Researcher: The target is an NAD(+) diphosphatase from Polarella glacialis, or possibly one domain of it. The site spans several strands and their neighbouring loops.

Target sequence: MFCGSCGHKTESIECGLKRRCTSSSCAARFYPRVNPACIMLVRHPTDLRKCLLGRSKGWPPGMWSCLAGFLEVSESLEDAIVREVSEEAGISVDIERGVDILGSQPWPIGRNQSCDLMIGRDSGGVGVWAATAQIAVNVDEMEDIRWFDLSEVLEMLATPMGTVGKKNLPSQVAISHHLVRRWVDRLTALGH

Starting minibinder, 63 residues: SDPLVEEVERGLRERYANEDLSQEVYDEILAAARRWLEGNGRPVTPERLFQIAEQYFDIFRPI

The predicted pose of the binder on its target:
């Protein structure tokens, strides 16, 4: 990687968290780009037993997952959640009703020939509440988006990924699986 | 232990070398792809298994 200020090579410092120009007359420092993304489990505004799942074009048949998208310049996590759910599904989000943060997962972007270190995507896994229920699918990006009932979700969680003829979710290695599982666990704890 | 699965996994690891993915990710994706092919009555060949496994990899990446 080369310095954008002077064109000399850069070196990794602070265990890869920064890069420094190797020219003694420049000494510029650089930070790897991070592309934050959010993935969200959206709860139905009035039916506690429903959550919003979608599928993108080109996904294996029967595969459904949580909505997700990248944060844009100057967006907070909450801004991105509201924007993505509105853009993809036409659903308004009620941030004030609560945001339940599961955590984050770094996901490295594949390296290019000149990259010494890449810091992957920083995904915020959250549970949020919809304010509205009428879905208007953005067909330019999504194949389908639906409200799923808890009984459907339980069947999907019990279905091995890749099962033909049945709806399924990404396996336990994916953050979306854990968002759905957490939602199920909370409903169970509330007696549903 | 399955030579077909090992061959395909090796190719996937080359394709996704920069993703730093766990063995469990590869195991889950290859199992899903095989299950899909077998459930559709399709022969499980290295090329088909590789192609379907790639579709499942895209689901695990955030976006």
């Amino acid at each position: 990687m080369f310095c954008g200020s002077c064109g000399h090579k850069t070196e990794s410092i602070e265990c890869g968290l920064k890069r420094r120009c190797t020219s003694s007359s420049c000494a510029a420092r650089f930070y790897p780009r991070v592309n934050p993304a959010c993935i969200m489990l959206v709860r139905h505004p009035t039916d506690l037993r429903k959550c919003l799942l979608g599928r993108s074009k080109g996904w294996p048949p029967g595969m459904w997952s949580c909505l997700a998208g990248f944060l844009e310049v100057s967006e907070s996590l909450e801004d991105a959640i509201v924007r993505e759910v509105s853009e993809e599904a036409g659903i308004s989000v009620d941030i004030e009703r609560g945001v339940d943060i599961l955590g984050s997962q770094p996901w490295p972007i594949g390296r290019n020939q000149s990259c010494d270190l890449m810091i992957g995507r920083d995904s915020g896994g959250v549970g949020v509440w919809a304010a509205t229920a009428q879905i208007a699918v953005n067909v330019d990006e999504m194949e389908d988006i639906r409200w799923f009932d808890l009984s459907e979700v339980l069947e999907m969680l019990a279905t091995p990924m890749g099962t033909v003829g049945k709806k399924n979710l990404p396996s336990q290695v994916a953050i979306s699986h854990h968002l759905v599982r957490r939602w199920v666990d909370r409903l169970t704890a509330l007696g549903h | 232990s399955d030579p077909l699965v090992e061959e395909v996994e090796r190719g996937l690891r080359e394709r996704y070398a920069n993703e730093d993915l766990s063995q469990e990710v590869y195991d889950e994706i290859l199992a899903a792809a095989r299950r899909w092919l077998e459930g559709n009555g399709r022969p499980v060949t290295p090329e088909r298994l590789f192609q379907i496994a790639e579709q499942y990899f895209d689901i695990f990446r955030p976006i």

Modeller: Every structure and binding outcome here comes from computation, and none is measured.

Researcher: If the binder carried Val25Ile and Gly39Glu, would it beat the starting design?

Modeller: Probably not; it is predicted to fall far short. Val25, in the binder's second helix, rests against target Val173, while Gly39 grazes target Val164. The variant has no reliable placement, so neither change can be singled out.

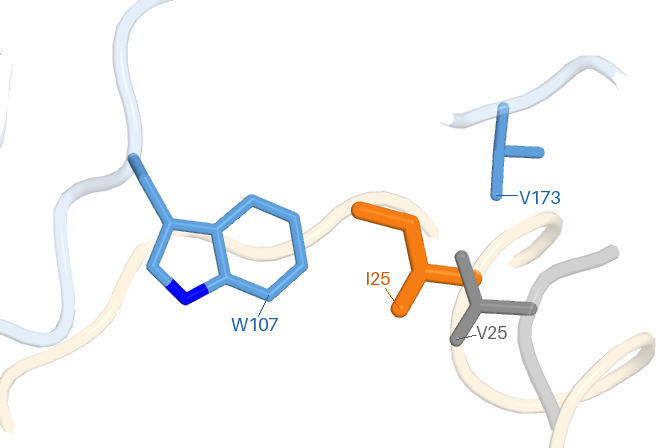
Val25Ile near target Trp107 and Val173, with the old side chain gray, the new one orange and target residues blue. Only one of the repeated predictions is pictured each time, with dashes for its possible hydrogen bonds; the text follows the consensus of the predictions, so the two can differ.

Researcher: Assess whether Tyr56Phe, in the third helix, damages binding.

Modeller: It doesn't; predicted binding improves. Both rings lie against target Pro60, Met63, Met161 and Gly162, and binder Pro62 gains contact with target Ile39 and Trp59. This largely nonpolar patch probably suits a ring without a hydroxyl. The design becomes the incumbent.

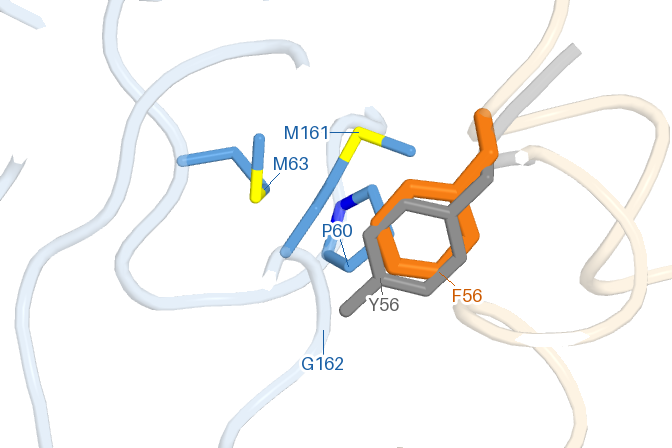
Tyr56Phe among target Pro60, Met63, Met161 and Gly162.

Researcher: Do Asp20Ser and Asn40Gln make it a weaker binder?

Modeller: No, predicted binding is about unchanged. In a binder loop, Ser20 sits against target Pro108, which aspartate only brushes. In the second helix, Gln40 loosens asparagine's contact with target Val164. These shifts may cancel or matter little, and the incumbent stays.

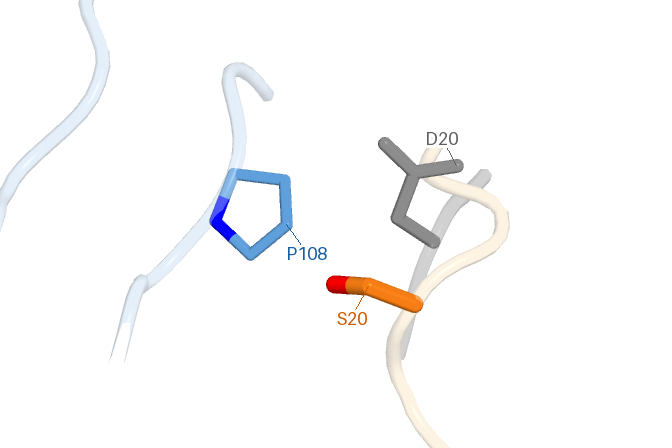
Asp20Ser beside target Pro108.

Researcher: Would a design with Arg15Ala and Gly39Glu beat the incumbent?

Modeller: Probably not; it is expected to be far weaker. Position 15, in the first helix, has no lasting target contact either way. Glu39 meets target Val164 and hydrogen-bonds to its backbone, but binder Arg35 loses target Thr163. Glutamate is a suspect, though Arg15Ala could affect the fold.

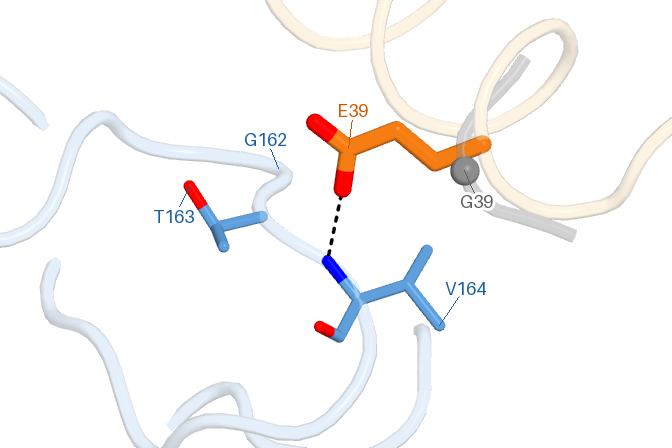
Gly39Glu beside target Gly162, Thr163 and Val164.

Researcher: Assess whether Ala32Ile harms binding.

Modeller: It does; predicted binding suffers badly. This second-helix position touches target Met161 before and after, but binder Ile59 trades target Pro170 for Met161. The branched side chain probably crowds a close fit.

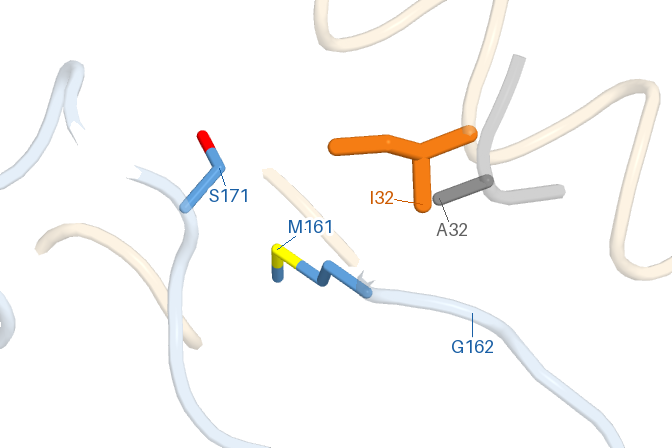
Ala32Ile near target Met161, Gly162 and Ser171.

Researcher: Does Asn18Asp weaken the binder?

Modeller: No, modelled binding is about the same. This loop asparagine only skims target Pro108 and Ile109, and aspartate makes no persistent contact. The position seems peripheral, and the incumbent stays.

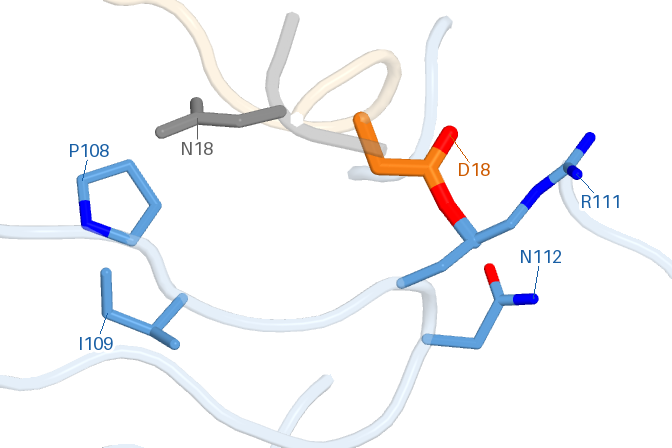
Asn18Asp near target Pro108, Ile109, Arg111 and Asn112.

Researcher: Assuming Phe56Ala were built, would it beat the incumbent?

Modeller: Probably not; the prediction is far worse. Alanine hardly reaches target Met161 and gives up the ring's contacts with Pro60, Met63 and Gly162. Binder Gln55 also loses target Pro60, and binder Pro62 loses target Ile39. The ring apparently fills space and steadies its neighbours.

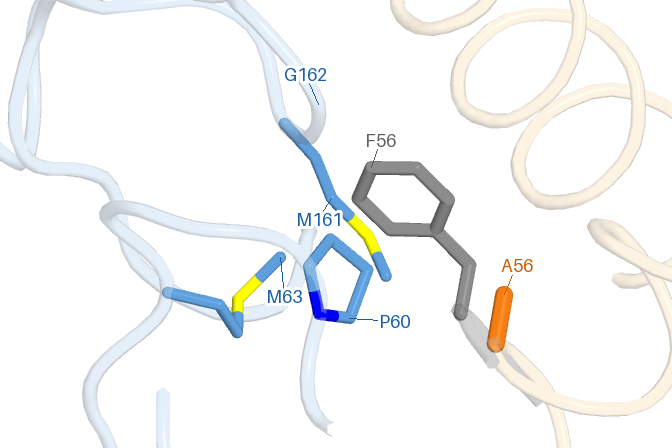
Phe56Ala among target Pro60, Met63, Met161 and Gly162.

Researcher: Assess whether Phe60Tyr, in the third helix, damages binding.

Modeller: It does; predicted binding suffers. Phenylalanine touches target Trp107, Met161, Pro170, Val173 and Ala174. Tyrosine loses Pro170 and hydrogen-bonds to target Ser171, which probably cannot repay the cost of putting a hydroxyl among nonpolar groups.

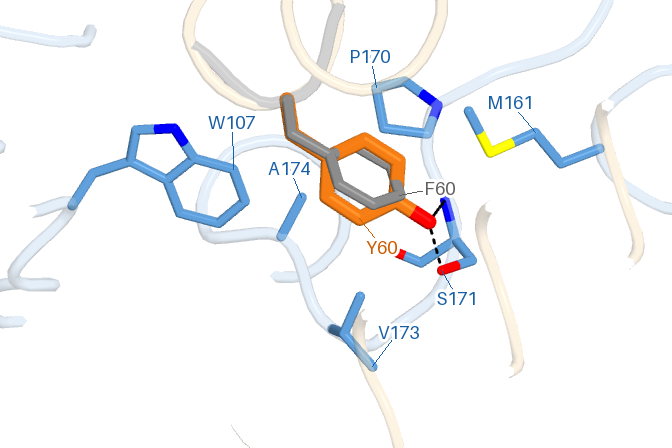
Phe60Tyr among target Trp107, Met161, Pro170, Ser171, Val173 and Ala174.

Researcher: Does Tyr16Phe make this a weaker binder?

Modeller: No, expected binding is roughly unchanged. Either ring, on the first helix, leans against target Ile109, so the hydroxyl seems dispensable. The incumbent keeps tyrosine.

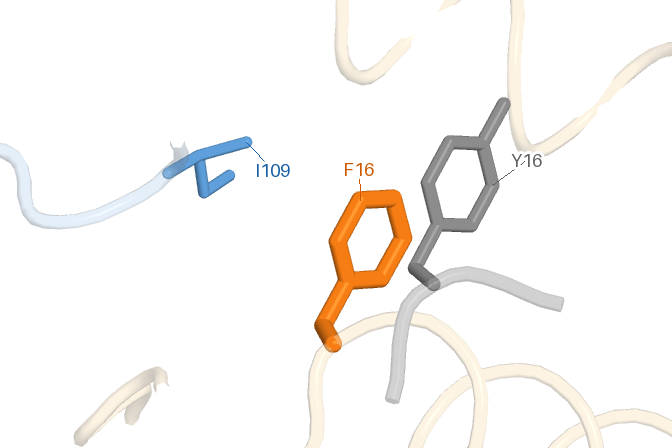
Tyr16Phe beside target Ile109.

Researcher: Would Phe60Tyr together with Pro62Leu beat the incumbent?

Modeller: Probably not; it is predicted to fall far short. Tyr60 loses target Met161 and Pro170. In the binder's tail, Leu62 swaps proline's contacts with target Ile39 and Trp59 for glancing ones with Ala68 and Met118. Binder Trp36 and Gln55 lose target Pro60, and binder Phe57 loses target Trp107. Tyrosine alone costs less, so proline's rigidity may help position the tail.

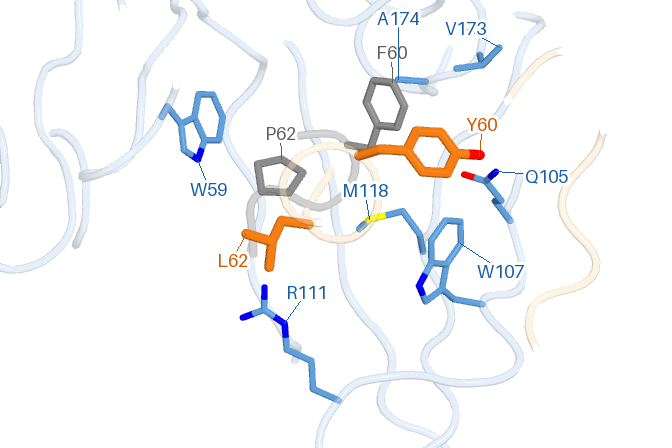
Phe60Tyr and Pro62Leu near target Trp59, Trp107, Met118, Val173 and Ala174.

Researcher: Assess whether Ile59Val with Phe60Leu damages binding.

Modeller: It doesn't; predicted binding improves. Binder Val59 keeps target Trp59, Met63 and Pro170 but releases Pro60. Binder Leu60 keeps target Met161, Pro170 and Val173 but releases Trp107 and Ala174. Binder Trp36 also loses target Pro60, and binder Pro62 loses target Ile39. These losses don't explain the gain, though smaller nonpolar side chains may seat the third helix more comfortably. Both changes enter the incumbent, and they can only be credited together.

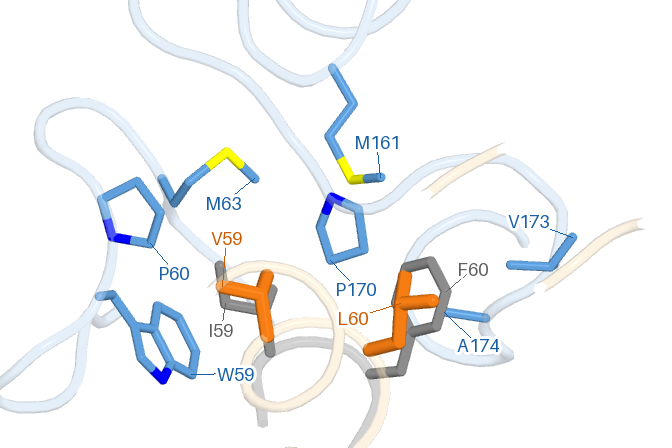
Ile59Val and Phe60Leu near target Trp59, Met63, Met161, Pro170 and Val173.

Researcher: Does Gly39Leu weaken binding?

Modeller: Yes, it is predicted to be weaker. Where glycine only grazes target Val164, leucine presses against it and Thr163. However, binder Arg35 loses Thr163, as in the design with Arg15Ala and Gly39Glu, and binder Trp36 loses its backbone hydrogen bond to target Gly162. A side chain here probably disturbs the helix's close approach to that loop.

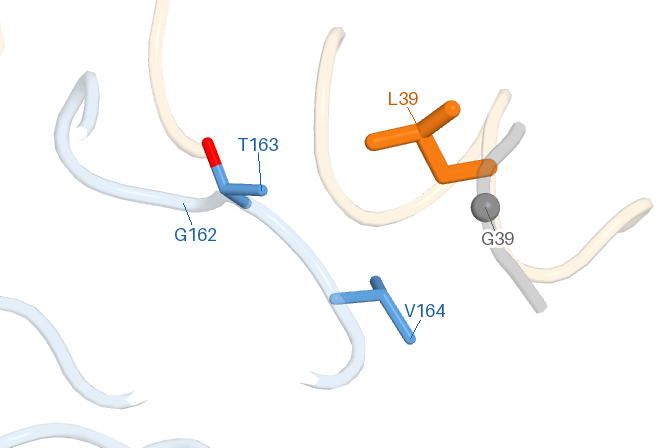
Gly39Leu beside target Gly162, Thr163 and Val164.

Researcher: If Glu28Leu and Asn40Trp were built together, would they beat the incumbent?

Modeller: Probably not; the prediction is far worse. In the second helix, Glu28 touches target Ser171 and Val173 and hydrogen-bonds to Gln172, while Asn40 meets target Val164. The variant's placement is uncertain. Leucine cannot make that side-chain hydrogen bond, and tryptophan adds bulk, so either could be responsible.

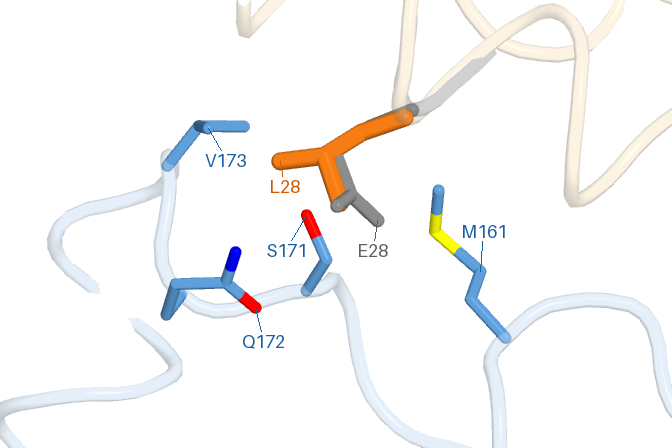
Glu28Leu, laid onto the earlier design's pose, near target Met161, Ser171, Gln172 and Val173.

Researcher: Assess whether Ala32Lys hurts binding.

Modeller: It does; predicted binding drops sharply. Alanine nestles against target Met161, whereas the lysine variant cannot be placed with confidence. Taken with the isoleucine result, this suggests too little room, and lysine's charge may add to the cost.

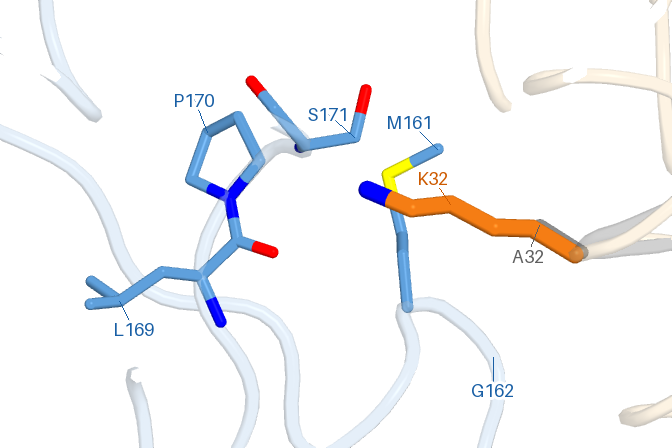
Ala32Lys, laid onto the earlier design's pose, near target Met161, Gly162, Leu169, Pro170 and Ser171.

Researcher: Do Val59Phe and Leu60Arg make this a weaker binder?

Modeller: Yes, much weaker in the prediction. Binder Phe59 keeps valine's partners and adds target Trp64, Met161 and Leu169. Arg60 abandons target Met161, Pro170 and Val173 for Trp107. Binder Phe57 loses target Trp107, and binder Ile63 loses target Met118. Crowding, a charge in a nonpolar patch, or both could explain it.

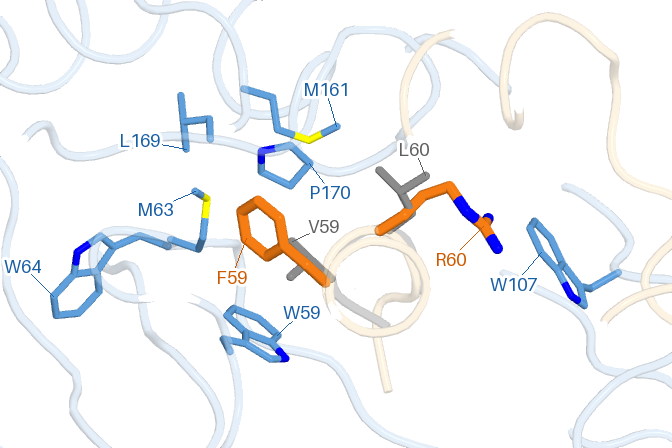
Val59Phe and Leu60Arg near target Trp59, Met63, Trp107, Met161 and Pro170.

Researcher: Which design is best overall?

Modeller: The one carrying Tyr56Phe, Ile59Val and Phe60Leu. It is predicted to bind far better than the start, with a confidently modelled interface.

Final sequence: SDPLVEEVERGLRERYANEDLSQEVYDEILAAARRWLEGNGRPVTPERLFQIAEQFFDVLRPI

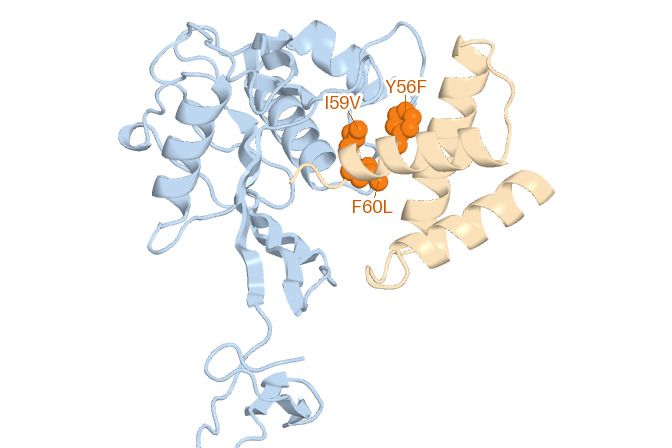
The final complex, with the target pale blue, the binder pale orange and side chains that differ from the start as orange spheres.

Researcher: What does this target want from a binder?

Modeller: The predictions favor a nonpolar third helix against target Met63, Met161 and Pro170, with phenylalanine at binder position 56 and the modestly sized pair Val59 and Leu60. They also favor keeping binder Ala32 and Gly39 small, where the second helix runs along the target's Met161 to Val164 loop, and probably keeping Pro62.

Around that core, binder Glu24 and Glu28 hydrogen-bond to target Gln172, Arg35 and Trp36 to the target backbone at Met161 and Gly162, and Glu19 to target Trp107. Binder Arg61 forms a salt bridge with target Asp116, and binder Ile63 lies across the target's strands. None of these is changed alone, so their individual worth is unknown.

The predictions argue against bulk at binder positions 32 and 39, removing the ring at 56, and polar groups at 60. They favor fit over added contact, since a new hydrogen bond or a larger side chain can cost the interactions next to it.